The target, a response regulatory domain-containing protein from Niabella: MKKDVLIIEDDNDTGYLVAYVLKGAHYEVRRGASASDLEFELSAKLPDVILLDIMLPDGNGIDLCRKIKKSKLTSHIPVIIMSAHQSGNLEAARADGFINKTFRIMEVIASVKRVC

The starting binder, a nanobody (VHH): DVQLVESGGGSVQAGGSLRLSCAASGKTLSDLSMGWFRQAPGKEREGVAAGRFSRDRTYYADSVKGRFTVSLDNAENTVYLQMNSLKPEDTALYYCAANDEDILGYLNRKAYDYWGQGTQVTVSS

The predicted pose of the binder on its target:
């Protein structure tokens, strides 16, 4: 069975690249660009893993990760935080992984495999 | 802890309007994540409109966008669902639901702990 990866990333080039890499690794991929998109996708179908950008036009990925982990509906879904900056507050968000978009975006497959 | 009482259901001709009410007690609307759900015979309960209504965060199912609108009355601790341009497909038992935590997946029925008993809406052609 293919695992379903939800990517929430407002930069279209980054989102496309991550989706392309994961599809090549035989994952199902859904993309959104905002906190509103995350809400819509979670209301429709729960993914097996979420890749979540910190900086979104309508929210903060650290806060969203906290909400995901707090809710009984979503708390079991692994969340990998993506950032162009090194974040020092990943423990508070209870994220399952981290990808630095500037230097390590090509490690996305390994990061997903580790939490799935 | 949170009690929800729906009212305002009834029968109406297609194209008509109806307004449902959900009176909440135990917590103020500002403390609640809430949703309107509906269940037609033989179908699963589905989200209609849900969100953090007191903070103007409302998500609608595609099937009701532009026809249904949520509003609230903080003094009465009550949420309304204004249903316009009603169709026979809108016939269902309508429920109000709440959770006393901020959540994600607002239109997913499994996110909610508290439920009303429902109010019937029947739309005839």
């Amino acid at each position: 069975m293919k695992k379903d990866v939800l990517i929430i990333e407002d930069d279209n080039d980054t989102g496309y690249l991550v989706a392309y890499v994961l599809k090549g690794a035989h994952y199902e991929v859904r993309r959104g660009a905002s906190a509103s998109d995350l809400e819509f996708e979670l209301s429709a179908k729960l993914p097996d893993v979420i890749l979540l950008d910190i900086m979104l036009p309508d929210g903060n990925g650290i806060d969203l990760c906290r909400k995901i982990k707090k809710s009984k509906l979503t708390s079991h879904i692994p969340v990998i935080i993506m950032s162009a900056h090194q974040s020092g507050n990943l423990e508070a968000a209870r994220a399952d992984g981290f990808i630095n978009k500037t230097f390590r975006i090509m490690e996305v497959i390994a990061s997903v495999k580790r939490v799935c | 802890d949170v009690q929800l009482v729906e009212s305002g259901g009834g029968s109406v001709q297609a194209g008509g309007s109806l307004r449902l009410s959900c009176a909440a007690s135990g917590k103020t609307l500002s403390d609640l994540s809430m949703g309107w759900f509906r269940q037609a015979p033989g179908k699963e309960r589905e989200g209609v409109a849900a969100g953090r209504f007191s903070r103007d965060r409302t998500y609608y199912a595609d099937s009701v966008k532009g026809r249904f609108t949520v509003s609230l009355d903080n003094a009465e601790n009550t949420v309304y669902l204004q249903m316009n341009s009603l169709k026979p497909e809108d016939t269902a038992l309508y429920y109000c639901a709440a959770n006393d935590e901020d959540i994600l997946g607002y239109l997913n029925r499994k996110a909610y702990d508290y439920w009303g008993q429902g109010t019937q809406v029947t739309v005839s052609s």

The site comprised the target's helical residues L38, E39, F40, L42, S43, L64, K67 and I68, plus loop residues L46 and S71 through T74. Numbering runs sequentially along each chain, with no antibody scheme. All structures and binding outcomes here were computed, not measured.

The starting nanobody engaged mainly through CDR3. Its D102 formed a salt bridge with target K67, and L104 lay against target L42, K67 and I68. The backbone from G105 to L107 hydrogen-bonded to target E39 and S43, while N108 and A111 rested on target L73. From CDR2, Y59 touched target E39, and R57 sat near the similarly charged target K67.

The first mutant, L107W, was predicted to be strongly deleterious. L107 had bonded to target S43 through its backbone, and with tryptophan there the nanobody could not be placed reliably. Tryptophan has the same backbone groups, so its bulk was the likelier problem. The starting sequence remained the working design.

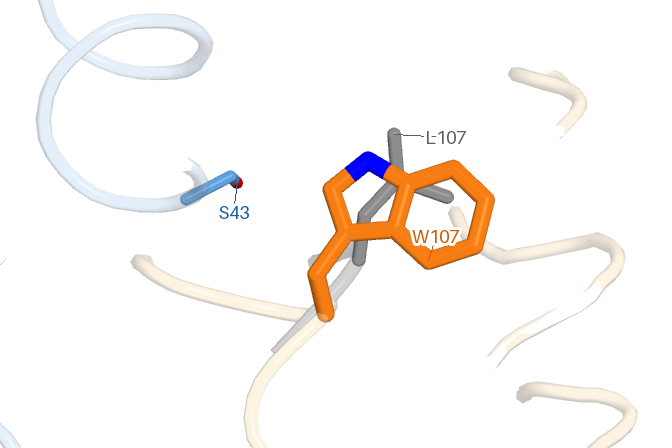
L107W beside target S43, with the old side chain in gray, the new one in orange and target residues in blue. Each close-up shows one of several predicted models, with close polar atoms joined by dashes; the text goes by what most predictions agree on, which may be fewer bonds.

R55S with Y106F ranked better and became the working design. Position 55 in CDR2 had no lasting target contact before or after. F106 kept the tyrosine's backbone hydrogen bonds to target E39 and S43 and its packing on E39, so the hydroxyl appeared dispensable. Nearby, binder I103 gained contact with target S71, and N108 gained a hydrogen bond to the backbone of target L42. Neither mutation could be credited separately.

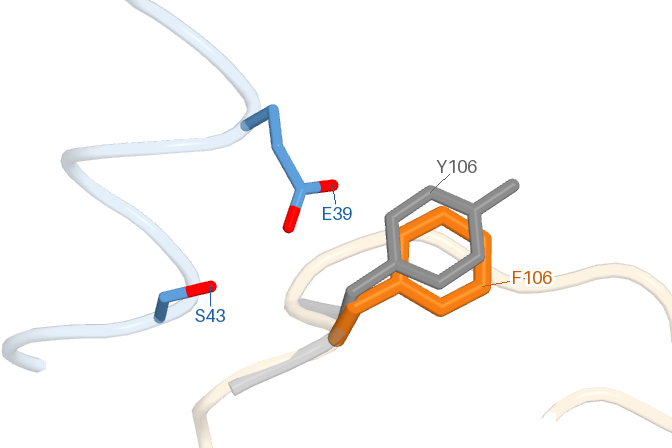
Y106F with target E39 and S43.

With N99S and E101D, both in CDR3, predicted affinity rose, and the pair was carried forward. Neither residue at 99 held a contact with the target. E101 had only grazed target K70, whereas D101 hydrogen-bonded to the backbone of target K72, although binder I103 lost its contact with S71. Aspartate carries the same charge on a shorter side chain, which may have suited this target loop, but N99S could also have helped by shaping CDR3.

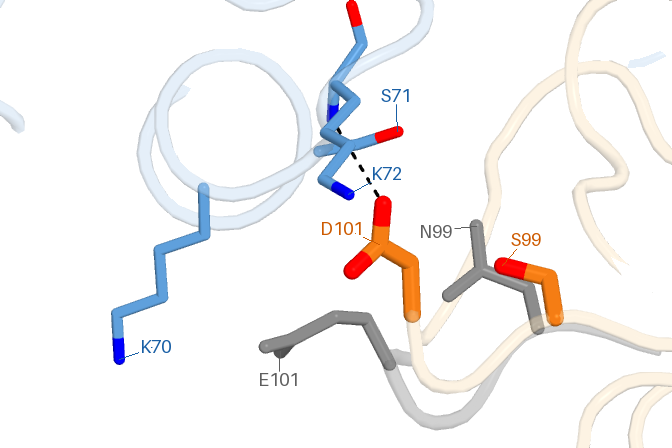
E101D and N99S with target K70, S71 and K72.

F106P was predicted to destabilize the complex severely. F106 had leaned on target E39 and bonded through its backbone to E39 and S43, and the mutant had no dependable binding mode. Proline lacks an amide hydrogen and restricts backbone geometry, either of which could disrupt a segment that binds through its main chain.

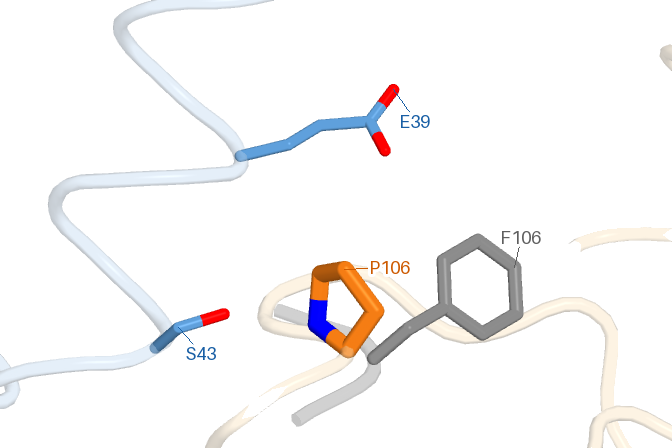
F106P with target E39 and S43.

The mutant combining D101Y and F106R ranked far worse. No convincing complex emerged to show what became of D101's bond to the target K72 backbone or F106's contacts with target E39 and S43. Removing an acid and adding a base near a lysine-rich surface may have been unfavorable, though the size of the tyrosine was another possible cause.

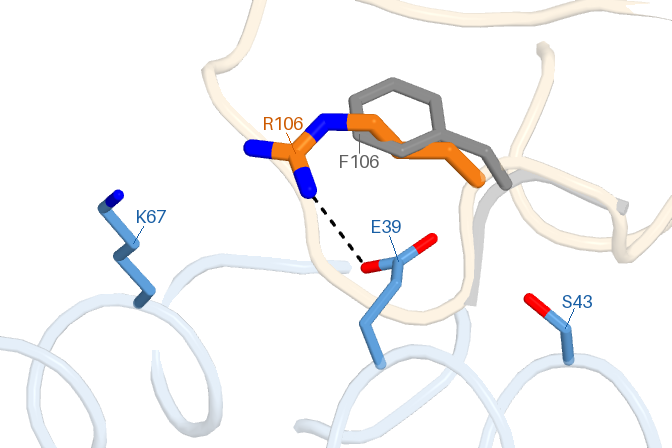
F106R with target E39, S43 and K67.

Predicted affinity fell sharply with D102W and L104R. D102 had paired with target K67, and L104 had nestled among target L42, L64, K67 and I68. The mutant's position on the target was uncertain, but the chemistry suggested two problems: K67 lost its acidic partner, and a positive charge was introduced at a largely hydrophobic patch beside that same lysine.

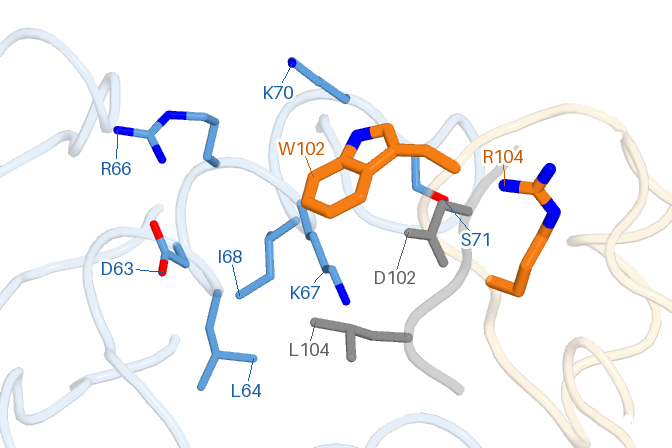
L104R and D102W overlaid on the earlier design's pose, with target residues including L64, K67, I68 and S71.

Y59G together with A111Q was predicted to be deleterious and was not kept. Glycine gave up the tyrosine's packing on target E39. A111 had sat against target L73, while the longer, polar glutamine only brushed L46, S71, L73 and T74. Binder N108 also lost its contact with L73. D101 picked up packing and a hydrogen bond with target S71, apparently too little to offset the losses.

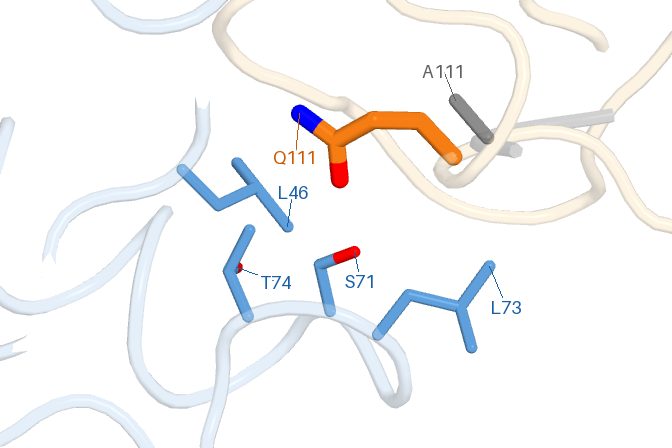
A111Q with target L46, S71, L73 and T74.

D56G and Y59V, both in CDR2, were predicted to stabilize the complex and joined the working design. Position 56 made no persistent target contact in either form, and V59 packed on target E39 as the tyrosine had. That contact therefore needed no aromatic ring, although glycine had failed to supply it. The contacts did not explain the improvement itself.

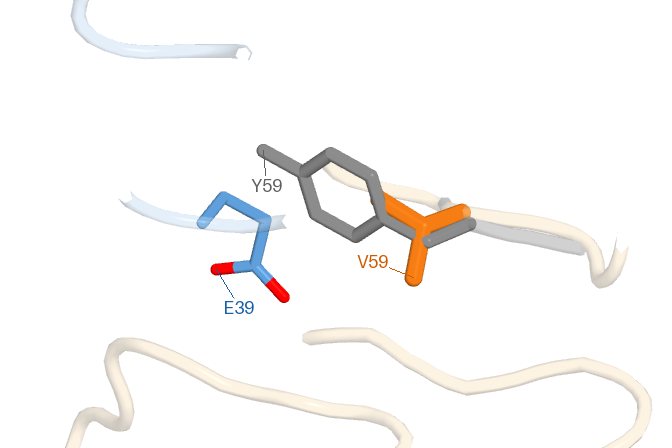
Y59V with target E39.

For D102S with F106T, predicted affinity was much lower. The nanobody no longer settled into a well-defined position. Serine could not replace the charge that D102 had offered target K67, and a β-branched threonine may have disturbed the backbone that F106 had presented to target E39 and S43. Either mutation, or both, could have been responsible.

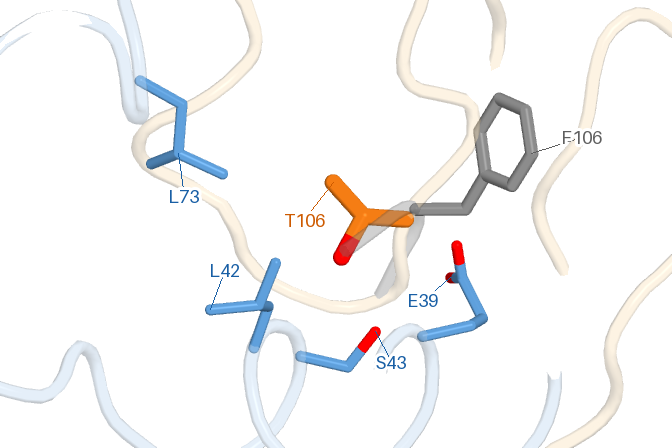
F106T overlaid on the earlier design's pose, with target E39, L42, S43 and L73.

G105Y plus L107P was predicted to be highly deleterious. G105 and L107 had made backbone hydrogen bonds to target E39 and S43, respectively, and the mutant gave no trustworthy interface. A large ring in place of glycine, together with a rigid proline, probably prevented this stretch from lying close along the target helix.

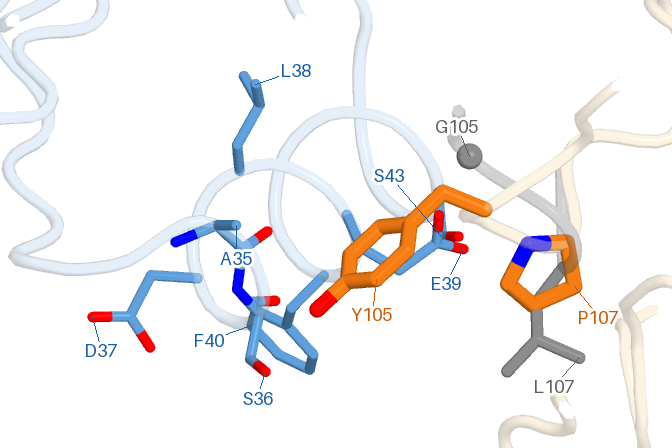
G105Y and L107P overlaid on the earlier design's pose, with target A35 through F40 and S43.

A111W on its own ranked far worse. The alanine's methyl group had fitted against target L73, whereas the tryptophan mutant could not be positioned with any certainty. Taken with the earlier glutamine mutant, this suggested limited room at 111, even for a hydrophobic side chain.

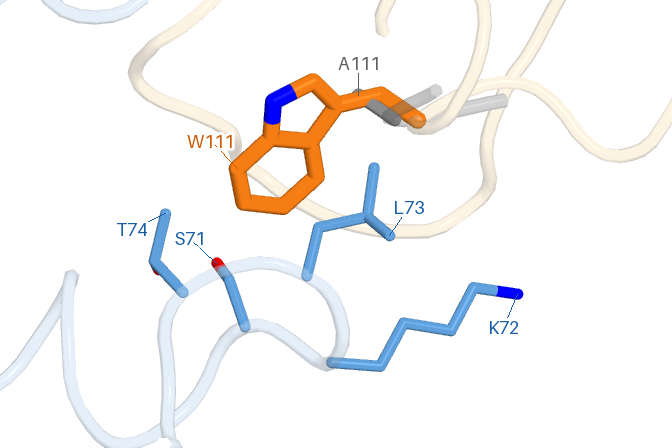
A111W with target S71, K72, L73 and T74.

F106L was predicted to be beneficial and entered the working design. Leucine preserved the backbone hydrogen bonds to target E39 and S43 and the packing on E39, and binder R57 gained a salt bridge with E39. As a single mutation, it showed that the model did not require an aromatic residue at 106. The smaller hydrophobic side chain may have let neighboring residues arrange more comfortably around the target glutamate.

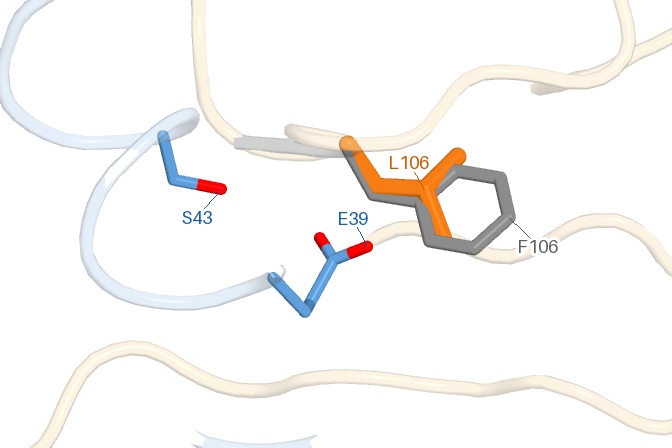
F106L with target E39 and S43.

M34V in CDR1 was predicted to be neutral, so the methionine stayed. Neither side chain engaged the target in a sustained way. Binder L106 lost its packing on target E39, perhaps through a small indirect shift, at no evident cost.

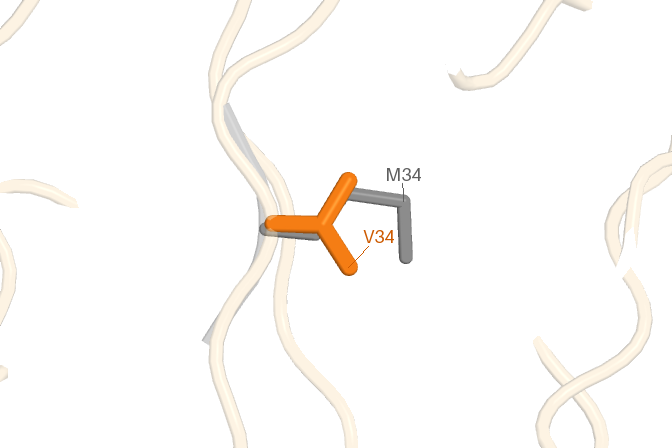
M34V, with no target residue near enough to be drawn.

S30Y with R57S left predicted affinity about the same, and neither was adopted. Position 30 in CDR1 had no regular target contact as serine or tyrosine. Replacing R57 removed both its salt bridge with target E39 and its positive charge near target K67. The lost attraction and the relieved repulsion may have roughly cancelled.

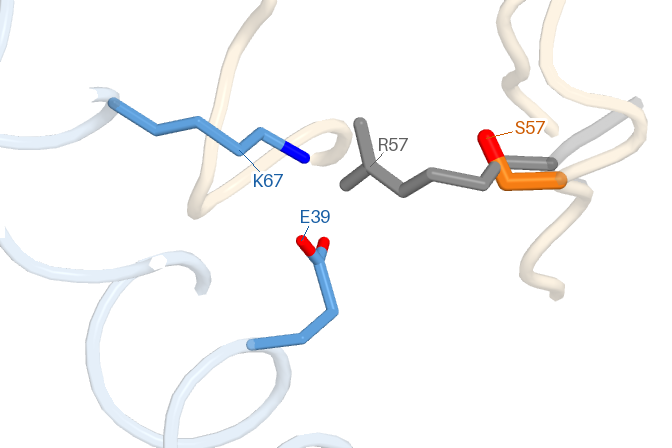
R57S with target E39 and K67.

D102T with G105A was predicted to destabilize the complex greatly. Both were small changes in size, yet no reliable bound arrangement remained. Threonine removed the charge with which D102 had paired with target K67, and alanine added a methyl group where the G105 backbone had bonded to target E39. Their separate effects were unresolved.

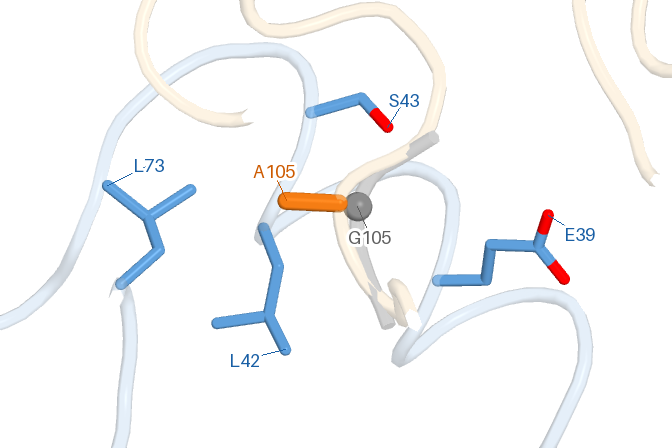
G105A with target E39, L42, S43 and L73.

The best design overall was the working design reached with F106L. It differed from the start by R55S, D56G, Y59V, N99S, E101D and Y106L, ranked far better, and had a confidently predicted interface.

Its sequence: DVQLVESGGGSVQAGGSLRLSCAASGKTLSDLSMGWFRQAPGKEREGVAAGRFSSGRTVYADSVKGRFTVSLDNAENTVYLQMNSLKPEDTALYYCAASDDDILGLLNRKAYDYWGQGTQVTVSS

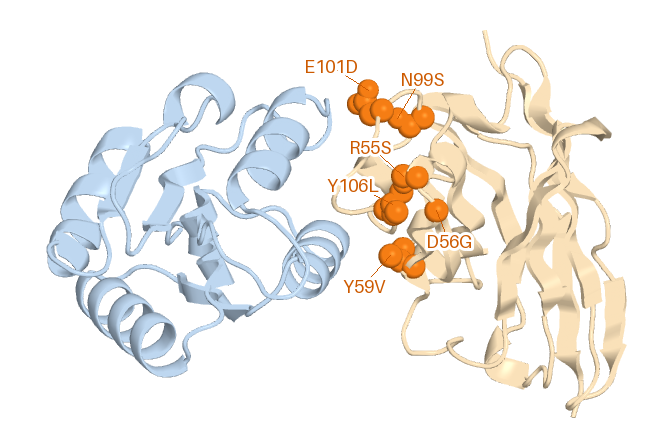
The whole final complex, with the target in pale blue, the binder in pale orange and side chains that differ from the start as orange spheres.

The predictions favored a binder whose CDR3 backbone at 105 to 107 lay against target E39 and S43, with glycine at 105 and leucine at both 106 and 107. Tyrosine and phenylalanine also fitted at 106, but leucine ranked better than phenylalanine in a direct comparison. Beside this segment, the favored designs kept an acidic D102 for target K67 and a hydrophobic L104 against target L64, K67 and I68. Every mutant that altered 102, 104 or 105 ranked far worse, though none of those positions was changed alone.

At the target loop, the predictions favored short acids and compact side chains. Binder D101 bonded to the backbone of target K72, D113 formed a salt bridge with that lysine, and N108 and a small A111 met target L73, with N108 also bonding to the target L42 backbone. In CDR2, valine sufficed at 59 to contact target E39, and R57 appeared replaceable. The clearest things to avoid were proline at 106 and tryptophan at 107 or 111. The paired mutations also argued against removing the acids at 101 and 102, enlarging G105, or placing arginine at 104 or 106.